# Nanobody design against a cyclic nucleotide-binding domain-containing protein

The target is a cyclic nucleotide-binding domain-containing protein from Roseobacteraceae.

Target sequence: MPNDSFKDFATSLYSPAERIEEIIPDDLTDLAHVTRALNVSVAGTVRVITAGGDESDVFIAAGVPFPLRVTRVLATGTSATGIRGLY

Starting nanobody, numbered sequentially: QVQLQESGGGLVQAGGSLRLSCAASAAIVSIYYMGWYRQAPGKERAAAAAANHNGNANAADSVKGRFTISRDNAKNTVYLQMNSLKPEDTAVYYCAAKDFGGTRLDYWGQGTQVTVSS

Computed backbone of the complex, before any changes:
């Protein structure tokens, strides 16, 4: 286990994400965790339900973190692949 | 090119059951996100039940406990078991398949009518 200089600091809304999970888009199932950001392997549209309750889409470039708090990634309307949630 | 063909729709009395089938023209049922969607007159098409290739399945809140999606990989077929049917379940039911790893294409069937009389 590498030494973690930030181990004893409280996590805030502005802290880097410490967890990551693969997201399989699904019209009927919420994510297990609300994201802090999304990442995709292949660029495209990602249709989401946000923590604020909005249902809409965003275009996400490959390989970059897109900061957005997401509760569900929809199958309908999503064309990006390799979707990951950072939280 | 994947083609999806629904069958099993029809007229049924409230409280009854139906099982819809969706046959795929290629061996995709084990690897695609498969779903049943419905469109009632004057309404937008909405997801009714869906399952990913991992076997995780879910149904919309309005039909949870009454509708169950299943797949038979050997027959390359997806089913929707609909129990305790209500008049508000009257709709055209569509089978859909989505590939999130390869082609990124969505495939839709032609639809089958389900009519639930009171």
């Amino acid at each position: 286990m590498p030494n973690d200089s930030f181990k004893d600091f409280a996590t805030s809304l502005y802290s880097p994400a410490e967890r990551i999970e693969e997201i399989i888009p699904d019209d009927l199932t919420d994510l297990a965790h609300v994201t802090r950001a999304l990442n995709v392997s292949v660029a495209g549209t990602v249709r989401v339900i946000t923590a604020g309750g909005d249902e809409s889409d965003v275009f996400i470039a490959a390989g970059v973190p897109f900061p957005l708090r997401v509760t569900r990634v929809l199958a309908t309307g999503t064309s990006a692949t390799g979707i990951r949630g950072l939280y | 090119q994947v083609q999806l063909q629904e069958s099993g729709g029809g007229l049924v009395q409230a409280g009854g059951s139906l099982r819809l089938s969706c046959a795929a023209s290629a061996a995709i049922v084990s690897i695609y996100y498969m779903g049943w969607y419905r469109q009632a007159p004057g309404k937008e098409r909405a997801a009714a039940a869906a399952a990913n290739h991992n076997g995780n399945a879910n149904a919309a809140d309005s039909v949870k406990g009454r509708f169950t999606i299943s797949r038979d990989n050997a027959k390359n077929t997806v089913y929707l078991q609909m129990n305790s049917l209500k008049p508000e379940d009257t709709a055209v039911y569509y089978c859909a398949a989505k590939d999130f790893g390869g082609t990124r294409l969505d495939y839709w069937g032609q639809g089958t009518q389900v009519t639930v009389s009171s």

All structures and binding outcomes here come from prediction, and none has been measured.

## 1. Asn58Tyr and Lys98Arg

What happens when the nanobody takes Asn58Tyr in CDR2 and Lys98Arg in CDR3?

Predicted binding is greatly reduced, so the starting design remains the parent. Asn58 and Lys98 rest against target Leu28 and Ala75, respectively, and hydrogen-bond to their backbones. The mutant cannot be placed reliably, perhaps because one or both larger side chains do not fit.

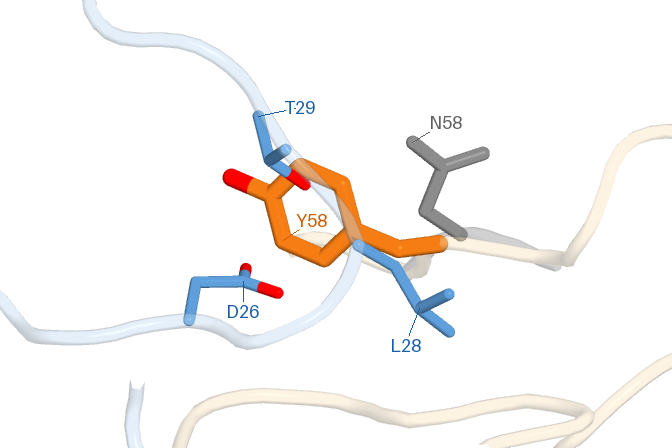
Asn58Tyr, with the old side chain gray, the new one orange, and target Asp26, Leu28 and Thr29 blue. Here and below, any dashes link polar atoms that lie close in one sampled model; a bond that most other predictions lack is treated as absent in the text.

## 2. Tyr32Trp

Does the larger ring of Tyr32Trp in CDR1 matter?

Predicted binding is essentially unchanged, and the parent stays. Neither ring holds a steady contact with the target. Binder Asp106 gains contact with target Thr76 and a hydrogen bond to the Gly77 backbone, without evident benefit.

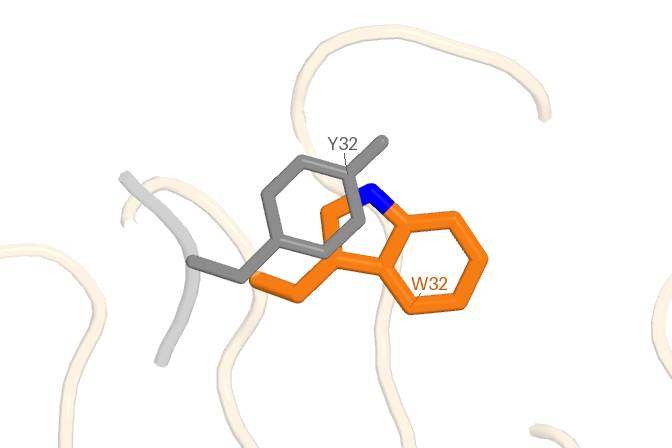
Tyr32Trp, with no target residue near enough to draw.

## 3. Tyr33Lys and Asn54Lys

How do Tyr33Lys in CDR1 and Asn54Lys in CDR2 fare?

The modelled interaction gets much weaker, and both changes are dropped. Tyr33 lies against target Asp26 and Ala75 and hydrogen-bonds to the Asp27 backbone, while binder Asn54 only grazes target Ile24. No dependable pose emerges, suggesting that positive charge alone is not enough for this acidic loop.

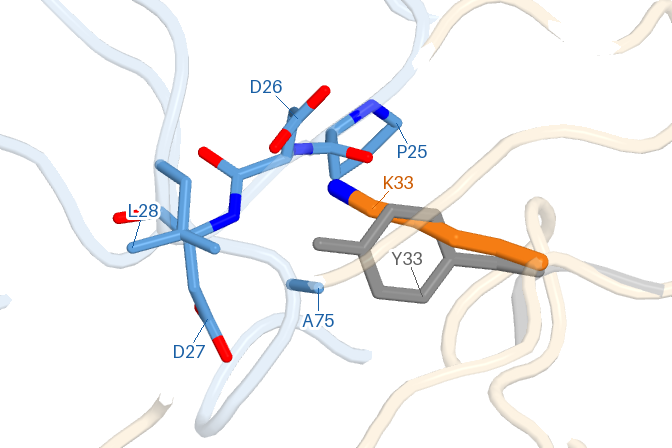
Tyr33Lys beside target Asp26, Asp27 and Ala75.

## 4. Tyr33Phe and Phe100Tyr

What if Tyr33Phe removes a hydroxyl while Phe100Tyr adds one in CDR3?

Predicted binding falls sharply, so the parent is kept. Its Phe100 sits against target Pro25 and Ala75, but the mutant's placement is uncertain. Phe33 could not make tyrosine's hydrogen bond to target Asp27, a plausible cause, although either change could be responsible.

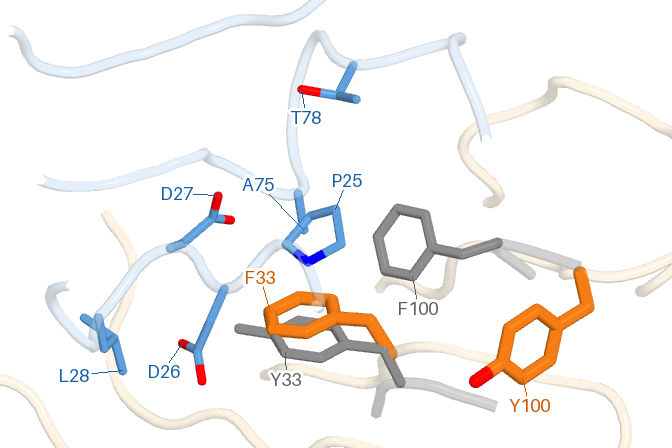
Tyr33Phe and Phe100Tyr with target Pro25, Asp26, Asp27 and Ala75.

## 5. Phe100Lys and Arg104Asn

What follows from Phe100Lys and Arg104Asn, both in CDR3?

Predicted binding is improved, and this mutant becomes the parent. Position 100 trades packing against target Pro25 and Ala75 for a salt bridge with Glu22. Position 104 gives up a hydrogen bond to the target's Ser79 backbone and contact with Thr81, and now just brushes Ala75, Gly77 and Thr78.

Binder Tyr32 and Asn54 also settle against target Ile24, and binder Ala50 against target Leu28. The charge pairing probably helps, but this mutant cannot separate the two changes.

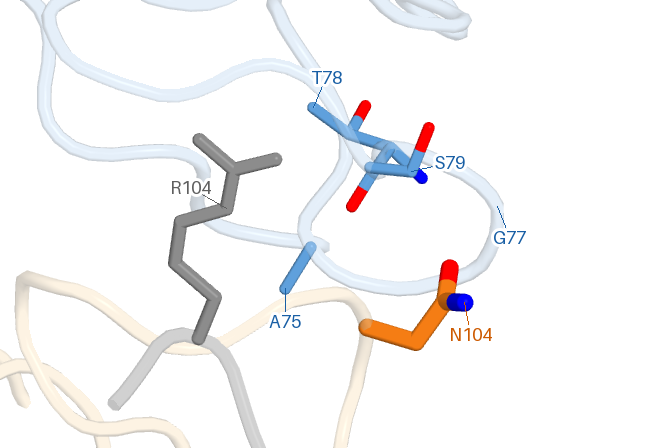
Arg104Asn near target Ala75, Gly77, Thr78 and Ser79.

## 6. Tyr33Leu and Asn58Ser

How does the new parent respond to Tyr33Leu and Asn58Ser?

Its modelled interaction becomes far weaker, so neither is kept. The mutant has no trustworthy pose. Leucine lacks the ring and hydroxyl that meet target Asp26, Asp27 and Ala75, and serine may be too short to replace Asn58 against target Leu28.

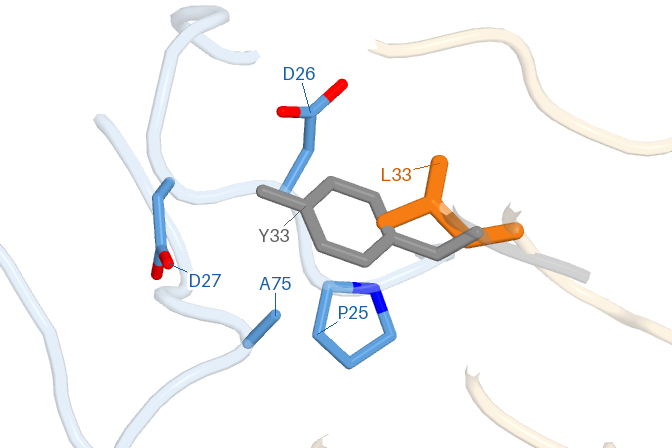
Tyr33Leu among target Pro25, Asp26, Asp27 and Ala75.

## 7. Ala50Tyr and Asn54Arg

What do Ala50Tyr and Asn54Arg do in CDR2?

They greatly reduce predicted binding and are discarded. In the parent, Ala50 meets target Leu28 and Asn54 meets target Ile24. Much larger side chains may crowd these hydrophobic contacts, though there is no reliable pose to confirm it.

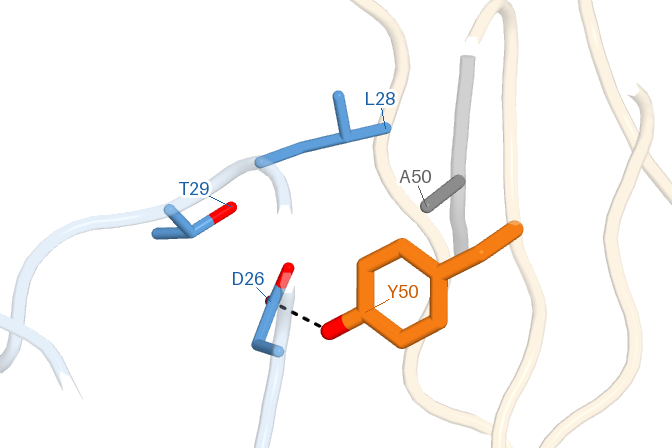
Ala50Tyr near target Asp26, Leu28 and Thr29.

## 8. Asn104Arg

What happens when Asn104Arg restores the original residue?

The modelled interaction gets much weaker, so Asn104 stays. Asparagine's light contacts with target Ala75, Gly77 and Thr78 dwindle to arginine grazing Thr78. Binder His53 gains packing against target Ile24, but binder Ala50, Asn52 and Asn56 lose, respectively, contact with target Leu28, a hydrogen bond to Asp26 and contact with Thr29. With Lys100 present, the long arginine may shift how the whole nanobody sits.

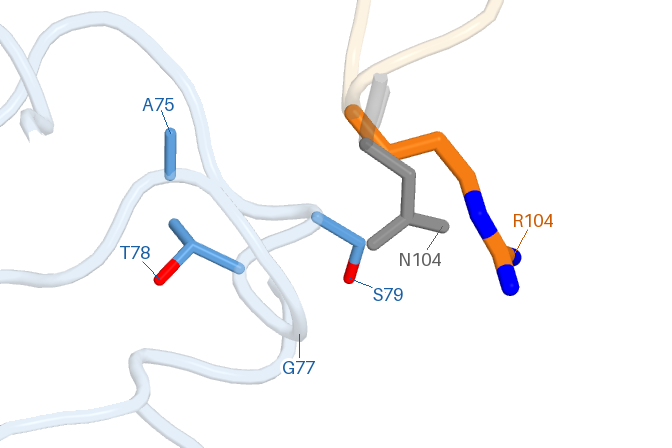
Asn104Arg beside target Ala75, Gly77, Thr78 and Ser79.

## 9. Ala59Gln

Does Ala59Gln in CDR2 make a difference?

Predicted binding drops steeply, and the parent stands. Ala59 only skims target Leu28, yet the glutamine mutant cannot be positioned with confidence. Space may be tight, but so slight a contact does not explain the loss.

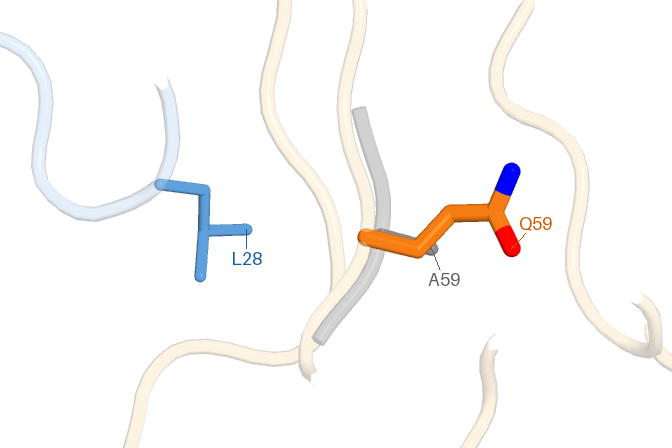
Ala59Gln next to target Leu28.

## 10. Asn52Glu

What is the effect of Asn52Glu in CDR2?

Predicted binding is greatly reduced, and Asn52 is retained. Asparagine touches target Ile24 and hydrogen-bonds to Asp26. Glutamate touches both but replaces that bond with a negative charge beside Asp26, so repulsion is likely. Binder Ala50, Asn54 and Asn56 lose their packing, and new contacts from binder Tyr32, His53 and Asn104 apparently cannot compensate.

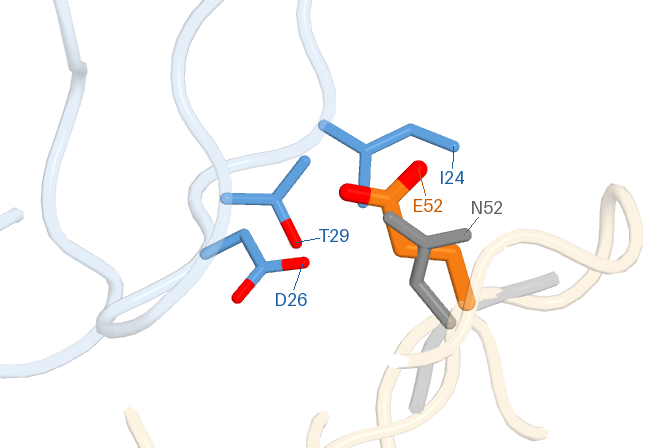
Asn52Glu with target Ile24, Asp26 and Thr29.

## 11. Lys100His

How does Lys100His compare with the parent?

The modelled interaction gets weaker, so lysine stays. Histidine, shorter and mostly neutral, loses the salt bridge to target Glu22 and finds no lasting contact. Binder Ala50, Asn56 and Asn58 also lose their packing around target Leu28 and Thr29. This supports a role for lysine's reach and charge.

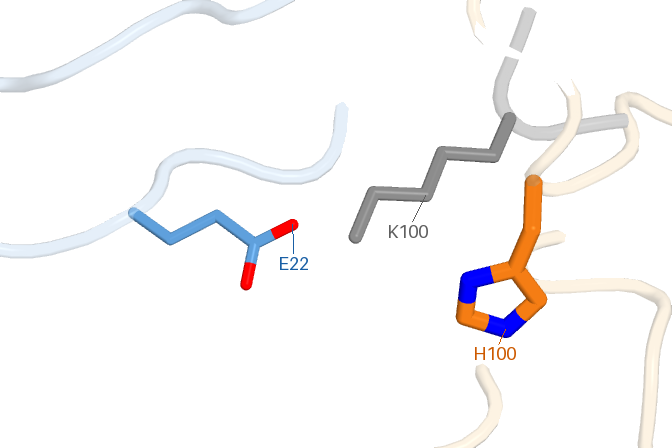
Lys100His with target Glu22.

## 12. His53Gln

What does His53Gln in CDR2 bring?

The modelled interaction gets stronger, making this mutant the parent. Both side chains only brush target Ile24, so the contacts do not explain the gain.

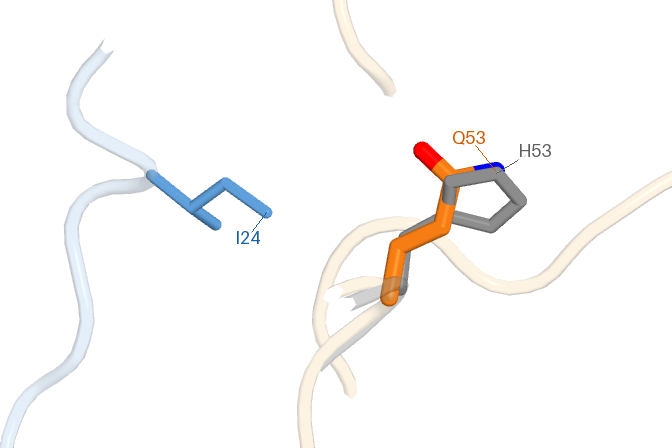
His53Gln beside target Ile24.

## 13. Tyr33Phe and Asn56Gly

What results from pairing Tyr33Phe with Asn56Gly in CDR2?

Predicted binding is much reduced, and neither change carries forward. Phe33 lies against target Asp26, Asp27 and Ala75 but lacks the backbone hydrogen bond, and Gly56 loses asparagine's contact with target Thr29. Binder Asn58 gains a hydrogen bond to the target's Leu28 backbone, while the Lys100 salt bridge disappears. Ring packing seems insufficient, though glycine may share the blame.

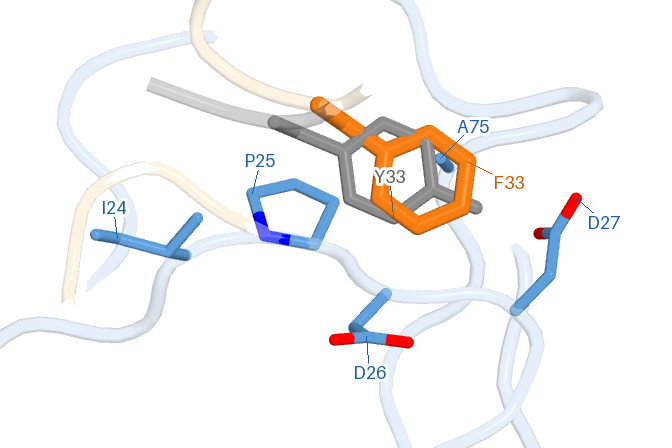
Tyr33Phe among target Ile24, Pro25, Asp26, Asp27 and Ala75.

## 14. Asn52Val

How does a nonpolar change, Asn52Val, fare?

The modelled interaction weakens greatly, leaving the parent in place. Valine might suit target Ile24 but cannot hydrogen-bond to Asp26, and no convincing pose is found. Together with the glutamate result, this suggests that position 52 needs a hydrogen-bond donor.

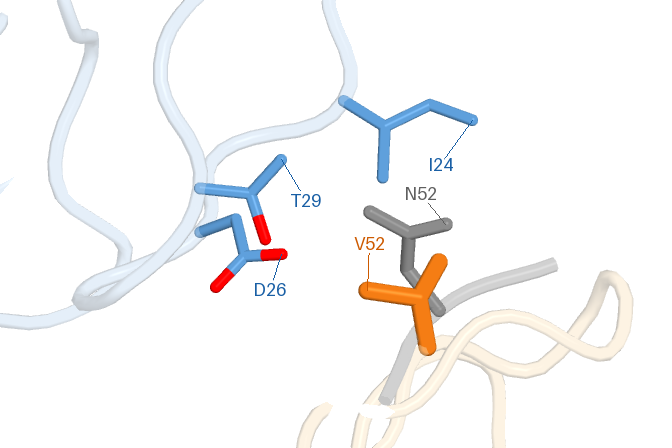
Asn52Val near target Ile24, Asp26 and Thr29.

## 15. Lys98Ser and Gly102Ala

What happens with Lys98Ser and Gly102Ala in CDR3?

Predicted binding is improved, and both changes join the parent. Ser98 gives up lysine's contact with target Pro25 and its hydrogen bond to the Thr78 backbone. Binder Asn104 takes over both and also bonds to the target's Ala80 backbone. Position 102 still only grazes target Thr81, while binder Ala50 and Asn54 lose their packing. The smaller serine may make room for Asn104, but neither change is tested alone.

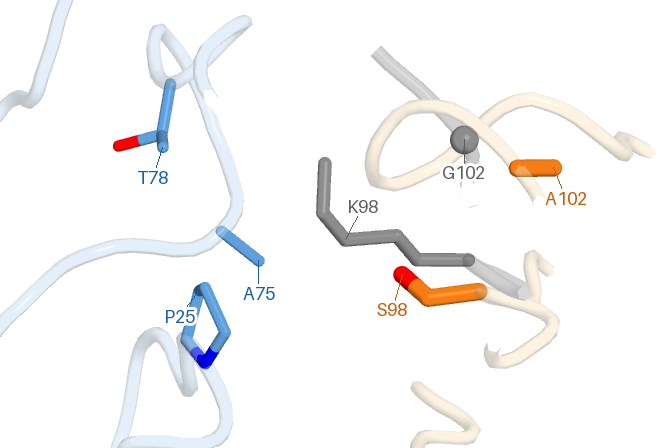
Lys98Ser and Gly102Ala with target Pro25, Ala75 and Thr78.

## 16. Tyr33Phe and Leu105Arg

What comes of Tyr33Phe with Leu105Arg in CDR3?

Predicted binding falls far below the parent's, and both changes are dropped. Leu105 rests against target Ala75 and Thr76, where a charged arginine may fit poorly, and position 33 again lacks its hydroxyl. With no reliable pose, the cause remains open.

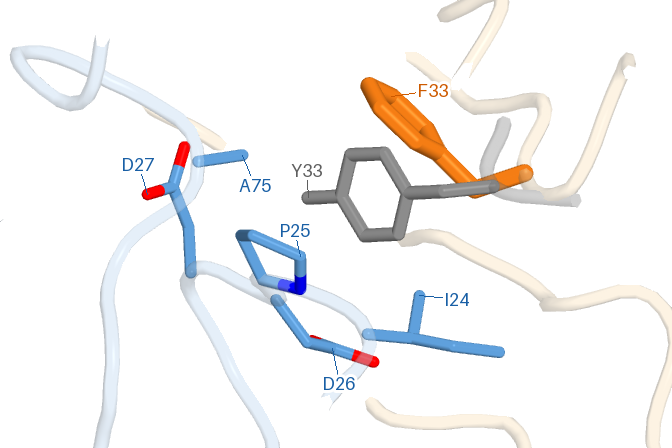
Tyr33Phe beside target Ile24, Pro25, Asp26, Asp27 and Ala75.

## What the predictions favor

The best design is mutant 15, carrying His53Gln, Lys98Ser, Phe100Lys, Gly102Ala and Arg104Asn. Its interface is confidently modelled, and its predicted binding is far better than the starting nanobody's.

Final sequence: QVQLQESGGGLVQAGGSLRLSCAASAAIVSIYYMGWYRQAPGKERAAAAAANQNGNANAADSVKGRFTISRDNAKNTVYLQMNSLKPEDTAVYYCAASDKGATNLDYWGQGTQVTVSS

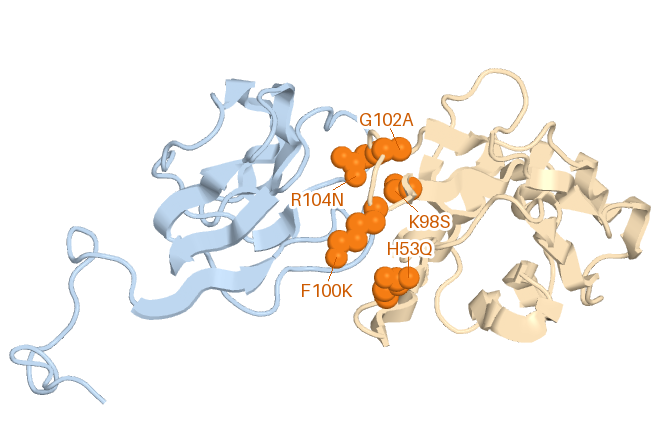
The final complex, with the target pale blue, the binder pale orange and the changed side chains as orange spheres.

The predictions favor a binder that combines packing with neutral hydrogen-bond donors along the target loop from Ile24 to Thr29. Binder Tyr33 and Tyr37 bond to target Asp27, binder Asn52 to target Asp26, and binder Asn58 to target Thr29. The nanobody's Tyr32, Ala47 and Asn56 add packing along the same loop, and glutamine is preferred to histidine at 53 for unclear reasons.

In CDR3, they favor a long, positive side chain at 100 for target Glu22, asparagine at 104 for the target backbone at Thr78 and Ala80, and leucine at 105 against target Ala75 and Thr76. Small Ser98 and Ala102 are favored as a pair.

They disfavor an acidic or nonpolar residue at 52, glutamine at 59, histidine at 100, and arginine at 104 alongside Lys100. Added bulk at 50, 54 or 58 and any replacement of Tyr33 also look risky, although each of these was tried only together with another change.